# Designing a nanobody against a fimbrial protein

The target is a fimbrial protein from Enterobacterales, possibly a single domain of it. The site is mostly loop, with a strand and a short helix beside it.

Target sequence: MKSITILIAFVTSMILYSSGQYVYAGSANIKLSGSLVSEPCILGDGQNGKDITVDFGTIPAKNFYSIYSNRTWTQNFKIVLLDCDLTLGNLVKITFNGTEDAEQPGLLAITSVDGVQHIALGIESEAGIELPVNQETSAYTLKTGTTELNFMAYVQASEYGIKNKAIGFGNFNAVATFSLEYP

Starting nanobody: QVQLQESGGGLVQAGGSLRLSCTTSGLTSRIYLVSWFRQAPGEEREFVGAINRPLGLTDYADSVKGRFTISRDNAKNTFYLQMNSLKTEDTAVYYCAALTRPTGSRNVDYDYWGQGTQVTVSS

Structure prediction before any mutation:
């Protein structure tokens, strides 16, 4: 009789713990990802719901204070579309959604726990055309089957940051999503 | 994929002024920086000044500071070299050159070059 009471108490405790964990358990691996609307393609490269990471490594802060290097070298990234069915259309447009930098219109704002300021992320097409955040690109042509959309990213200092030598040191990051539109 | 063409050269008296143009065409969105160089007969090519495209920041050789000004007109894809208080030592062929990437230095191999325009300063 006492053993049954102890068992009920343990089961009740497990239910309370399970309820708490199950309510909040969806946060650990949910990251920024592309958004999808109506599509003739599927998002490829096993990247459904996965982040696209661009790593600039270590950048000497003094590089930003020169007119010859106030922007980093570009880093490539891509969006891969699979199983494209061109009977639904052969064009796609992209919008990179995120917080626009207050100093540098069209660039993606950074965040930094170390107080890095006055830098932002720019996005370019493969041809080097600036792609402002929250603005739809020109159309890209789809291929039957697999289509790769190639882009470049860079880090740029603002005029204020350069003039006042105010960029600082430490880690920074930025987050964006993308949306695909099929005209 | 970028083409550069200088214009505006000619003969001018010492103390005079002249404006050179560097007209760009092709994949001009890839231009990061434009520099002006000059070369007198029998001498090495000399840096004159530079402007970067993103912010319009400039750099000048000591020999031209305060006399020369570089500017741009994005709508016309054109870069300007305004030369004031000209001296006979400024006589040279002037070139514009473009970089499509950040380099950290003005002393690099430029990706694209113009054909040059002659500037002659008479005394």
């Amino acid at each position: 009789m006492k053993s049954i009471t102890i068992l009920i108490a343990f089961v009740t405790s497990m239910i309370l713990y399970s309820s708490g964990q199950y309510v909040y358990a969806g946060s650990a691996n949910i990251k920024l990802s592309g958004s999808l609307v109506s599509e003739p393609c599927i998002l490829g490269d096993g990247q459904n719901g996965k982040d696209i990471t661009v790593d600039f490594g270590t950048i000497p802060a003094k590089n930003f204070y020169s007119i010859y290097s106030n922007r980093t070298w570009t880093q490539n990234f891509k969006i891969v579309l699979l199983d494209c069915d061109l009977t639904l259309g052969n064009l796609v447009k992209i919008t990179f959604n995120g917080t626009e930098d207050a100093e540098q219109p069209g660039l993606l704002a950074i965040t930094s726990v170390d107080g890095v300021q006055h830098i932002a992320l720019g996005i370019e097409s493969e041809a080097g055309i600036e792609l402002p955040v929250n603005q739809e690109t020109s159309a890209y042509t789809l291929k039957t089957g697999t289509t790769e959309l190639n882009f470049m990213a860079y880090v740029q200092a603002s005029e204020y940051g350069i003039k006042n030598k105010a960029i600082g040191f430490g880690n920074f990051n930025a987050v964006a999503t993308f949306s695909l539109e099929y005209p | 994929q970028v083409q550069l063409q200088e214009s505006g050269g000619g003969l001018v008296q010492a103390g005079g002024s002249l404006r050179l143009s560097c007209t760009t065409s092709g994949l001009t969105s890839r231009i990061y920086l434009v520099s002006w160089f000059r070369q007198a007969p029998g001498e090495e090519r000399e840096f004159v000044g530079a402007i970067n495209r993103p912010l319009g920041l400039t750099d000048y050789a000591d020999s031209v500071k305060g006399r020369f000004t570089i500017s741009r007109d994005n709508a016309k894809n054109t870069f300007y070299l305004q030369m004031n208080s000209l001296k006979t030592e400024d006589t040279a062929v002037y070139y514009c050159a473009a970089l499509t990437r950040p380099t950290g230095s003005r002393n690099v191999d430029y990706d694209y070059w113009g054909q040059g325009t002659q500037v002659t300063v008479s005394s």

All structures and changes in binding here come from computation, not experiment. Numbering is sequential along each chain, rather than by an antibody scheme. Mutations are always in the nanobody, and each candidate is built on and compared with the parent, the best design so far.

## Target Y68 and the CDR1 edge

Problem: A50 in CDR2 rests against target Y68. What does A50->P do?

Solution: The modelled interaction gets weaker, and no reliable pose emerges. Proline's rigid ring may distort the backbone beneath Y68.

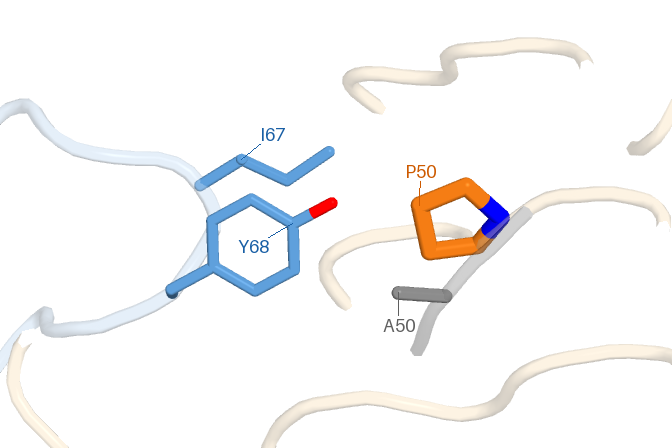
A50->P near target I67 and Y68, with the old side chain gray, the new one orange and target residues blue. In every panel, a dashed line is a polar contact in that particular model; the text counts only contacts that most of the models share.

Problem: D59 in CDR2 touches target I67 and hydrogen-bonds to Y68, while T103 in CDR3 bonds to Y68 backbone to backbone. How does D59->N + T103->R fare?

Solution: It ranks far lower, with an uncertain pose. Either mutation could disturb the hold on Y68.

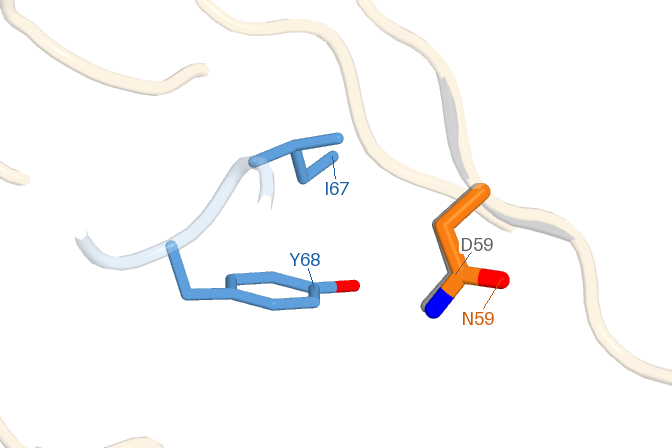
D59->N, overlaid on the parent's pose, beside target I67 and Y68.

Problem: R30 in CDR1 lies against target A127. Can R30->K, which keeps the charge, stand in?

Solution: This candidate ranks lower and cannot be placed confidently. Arginine's broad, flat tip may matter more than charge alone.

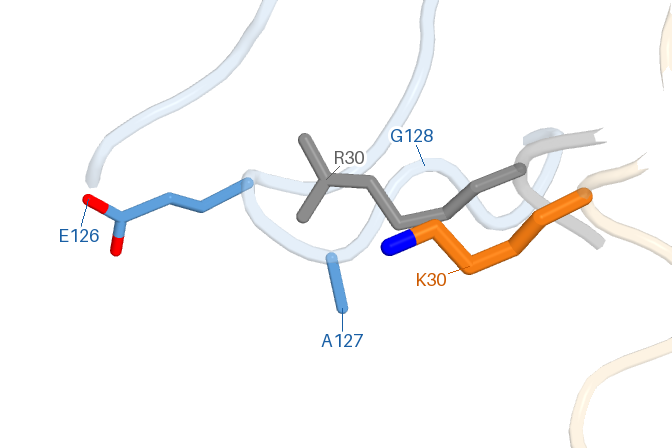
R30->K beside target E126, A127 and G128.

## The target loop from I67 to R71

Problem: Y32 in CDR1 packs against target Y68 and R71, and hydrogen-bonds to N70 and the backbones of I67 and N70. What follows from Y32->F?

Solution: Predicted binding weakens. F32 still touches Y68, N70 and R71, but the hydrogen bonds vanish, suggesting that the hydroxyl helps anchor the loop. Nanobody S29 and L33 also lose target I129 and I67, respectively, while L57 gains target E159.

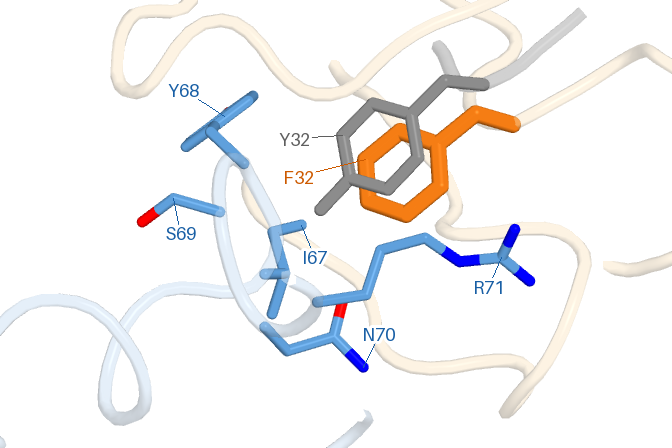
Y32->F against the target loop from I67 to R71.

Problem: D59 contacts target I67 and hydrogen-bonds to Y68. What does D59->N do alone?

Solution: It ranks lower, without a dependable pose. Neutral asparagine is probably a poorer hydrogen-bond acceptor than aspartate. The earlier pair fell further, so T103->R likely added harm.

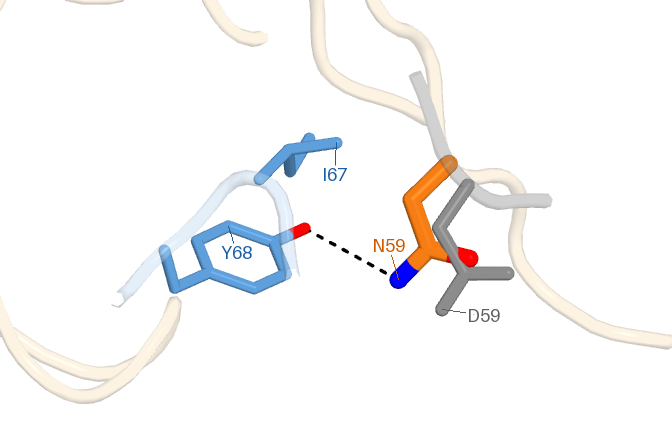
D59->N beside target I67 and Y68.

Problem: Y32 bonds to the target's I67 and N70, and T103 to its Y68 backbone. How does Y32->S + T103->P compare?

Solution: The modelled interaction gets weaker. S32 makes no lasting contact and P103 only grazes Y68, plausibly because serine is short and proline lacks a backbone NH. Contacts shift elsewhere too, and neither mutation can be singled out.

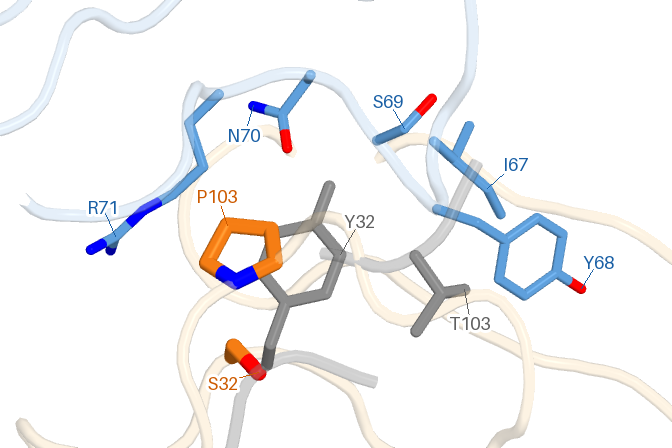
Y32->S + T103->P along the target loop from I67 to R71.

Problem: S105 in CDR3 just brushes target Y68. What happens with the aromatic ring of S105->Y?

Solution: The candidate ranks lower, and its placement is unclear. The ring may crowd the neighboring CDR3 residues that hold Y68.

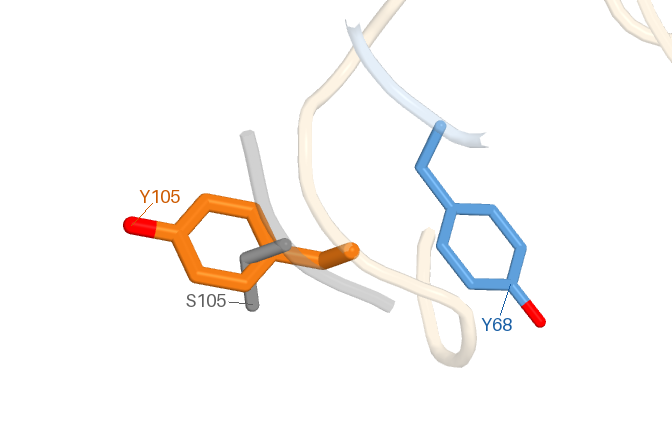
S105->Y beside target Y68.

Problem: Histidine can also form hydrogen bonds. How does D59->H handle aspartate's contacts with target I67 and Y68?

Solution: The modelled interaction gets much weaker, with no trustworthy pose. Together with the asparagine result, this suggests a need for a compact, negatively charged acceptor.

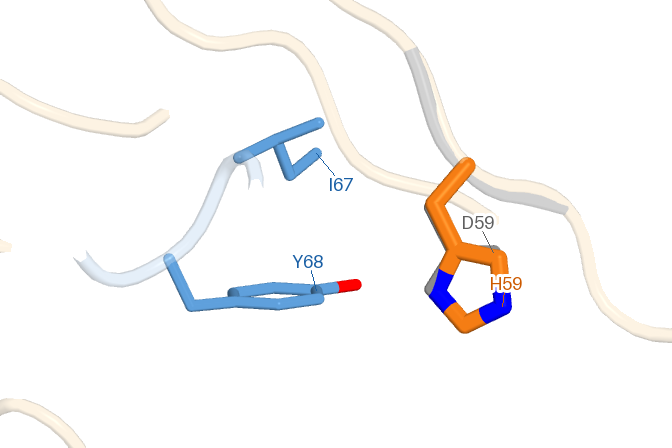
D59->H, overlaid on the parent's pose, beside target I67 and Y68.

Problem: L33 in CDR1 packs against target I67 and Y68, and N52 in CDR2 hydrogen-bonds to N70 and the I67 backbone. What comes of L33->V + N52->R?

Solution: The pair ranks far lower and finds no convincing pose. Valine might leave a gap, or arginine might be too long for asparagine's bonds.

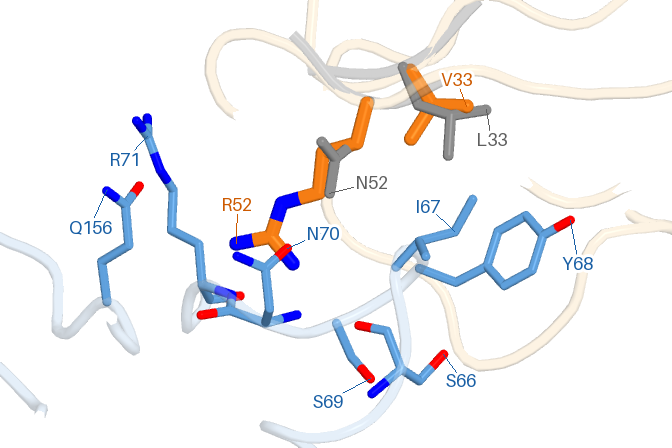
L33->V + N52->R, overlaid on the parent's pose, with target S66 to R71 and Q156.

## Between target I67 and the helix

Problem: L57 in CDR2 leans on target I67. Does the isomer swap L57->I matter?

Solution: Yes, predicted binding weakens sharply, and the pose is unresolved. Isoleucine is similarly hydrophobic but branches nearer the backbone, so shape is the likely issue.

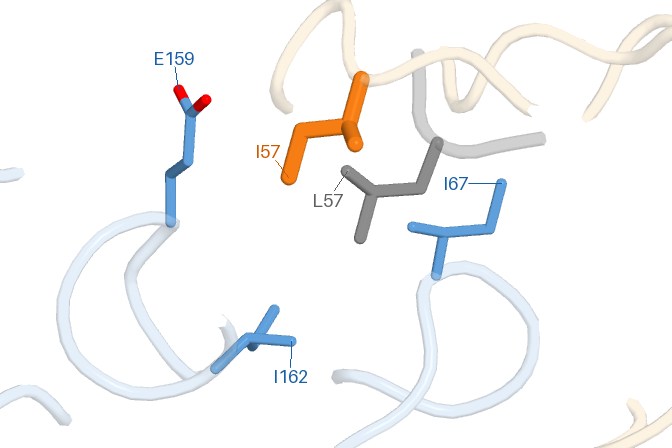
L57->I among target I67, E159 and I162.

Problem: What about L57->N, a polar side chain branched like leucine, at the same contact with target I67?

Solution: It too ranks far lower, with no settled pose. The position seems to need both leucine's shape and its nonpolar surface.

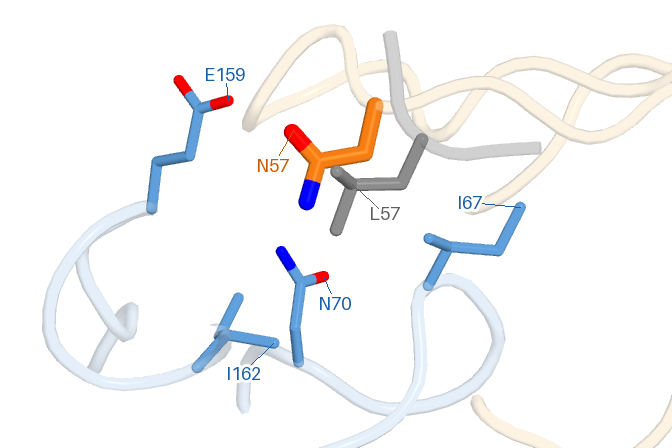
L57->N among target I67, N70, E159 and I162.

Problem: L33 packs against target I67 and Y68, while P54 in CDR2 skims R71 and Q156. Where does L33->I + P54->S land?

Solution: It ranks higher and becomes the parent. I33 keeps both contacts, and S54 only skims Q156. Nanobody L55 gains target N70 and L57 gains E159, while S29 loses I129 and P102 loses R71. Removing proline may let CDR2 settle toward the helix, but neither mutation is tested alone.

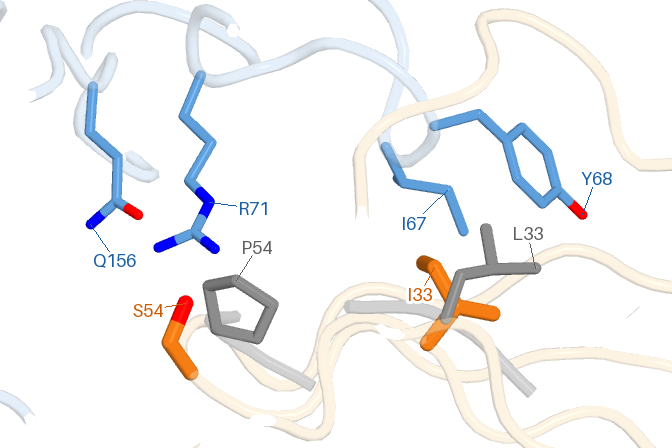
L33->I + P54->S with target I67, Y68, R71 and Q156.

Problem: L57 now touches target I67, E159 and I162, and P102 in CDR3 rests on W73. What is the effect of L57->Y + P102->M?

Solution: The modelled interaction becomes far weaker, and the pose is doubtful. Tyrosine may overfill leucine's niche, or methionine may loosen CDR3.

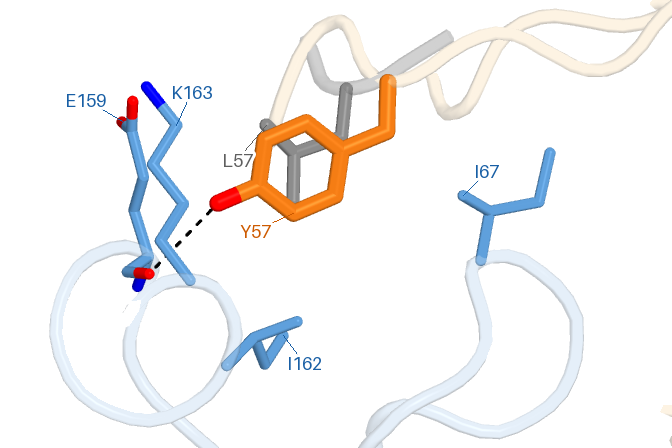
L57->Y among target I67, E159, I162 and K163.

## The target's A127 loop and the flanks of N70

Problem: In this parent, R30 touches target G128 and T103 keeps its backbone bond to Y68. How does R30->Y + T103->L rank?

Solution: Far lower. Y30 packs against A127 and G128 and bonds to the A127 backbone, and L103 reaches W73. However, position 103 loses its bond to Y68 and nanobody L55 loses target N70. Those losses may outweigh the gains, though the mutations' shares are unknown.

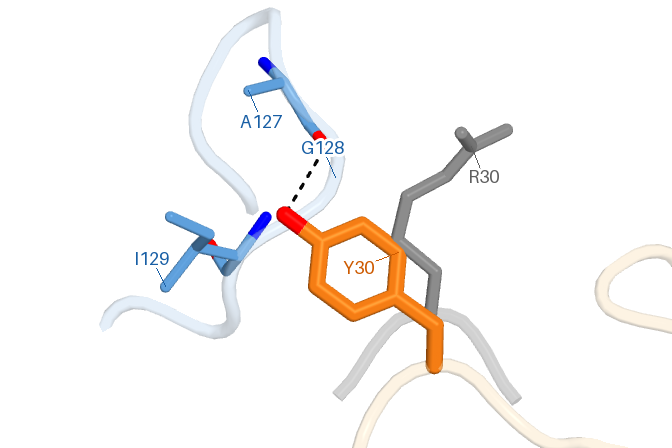
R30->Y beside target A127, G128 and I129.

Problem: S29 in CDR1 makes only glancing contact with target G128, I129 and E130. What does S29->F bring?

Solution: The modelled interaction gets stronger, making this the parent. F29 packs against G128 and I129, probably covering nonpolar surface that serine leaves exposed. Nanobody R30 also bonds to the target's A127 backbone, and P102 regains R71 and bonds to W73 through its backbone.

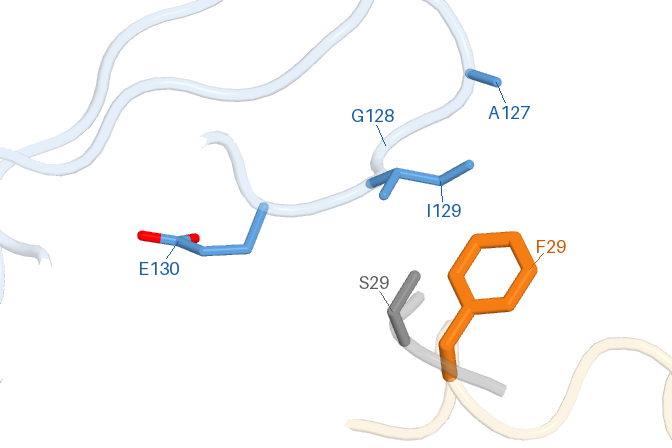
S29->F beside target A127, G128, I129 and E130.

Problem: L55 in CDR2 now only grazes target N70, A157, E159 and I162. How does L55->I turn out?

Solution: It ranks higher and is carried forward. I55 packs against N70 and E159, and nanobody L57 adds target K163. Branching near the backbone seems to suit this spot, unlike position 57.

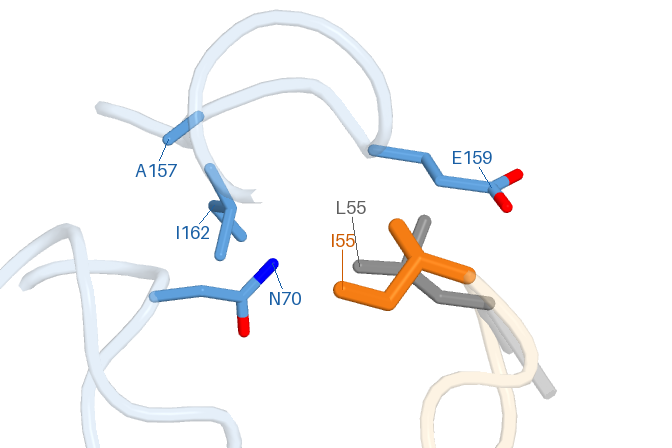
L55->I among target N70, A157, E159 and I162.

Problem: Y32 hydrogen-bonds to target I67, S69 and N70 and packs against Y68 and R71, while G104 in CDR3 bonds to the Y68 backbone. What results from Y32->R + G104->R?

Solution: Predicted binding weakens, so the parent stays. R32 loses the bonds and sits against the like-charged R71, and R104 finds no stable partner. Nanobody I55 also loses target N70, and P102 loses R71 and its bond to W73. Repulsion and the loss of glycine's flexibility could both contribute.

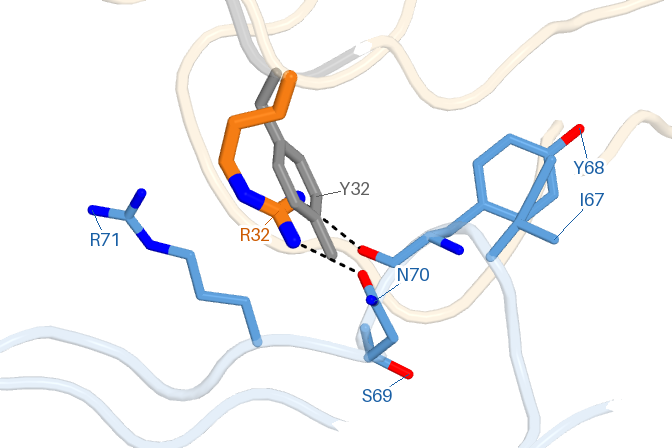
Y32->R against the target loop from I67 to R71.

## The whole interface

The best design carries S29->F + L33->I + P54->S + L55->I. It ranks far higher than the start, and its predicted interface is moderately confident.

Final nanobody: QVQLQESGGGLVQAGGSLRLSCTTSGLTFRIYIVSWFRQAPGEEREFVGAINRSIGLTDYADSVKGRFTISRDNAKNTFYLQMNSLKTEDTAVYYCAALTRPTGSRNVDYDYWGQGTQVTVSS

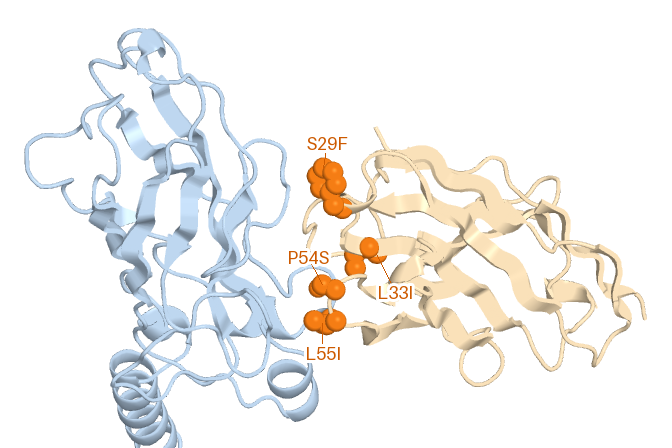
The final complex, with the target pale blue, the nanobody pale orange and side chains that differ from the start as orange spheres.

The predictions favor a binder that holds the target's I67 to R71 loop with hydrogen bonds, from tyrosine at 32, asparagine at 52, aspartate at 59 and the backbones of T103 and G104. Nanobody A50, I33 and R106 enclose target Y68, while R101 and P102 cover target W73.

Around that core, they favor fitted hydrophobic side chains: phenylalanine at 29 against target G128 and I129, isoleucine at 55 against N70 and E159, and leucine at 57 between I67 and the helix. Arginine at 30 links to target A127, and serine at 54 is supported only together with I33.

They disfavor losing the Y32 hydroxyl or the D59 charge, replacing L57, and putting proline at 50, lysine at 30 or tyrosine at 105. Changes to nanobody residues 102 to 104 and arginine facing target R71 also look risky, although these appear only in paired mutations.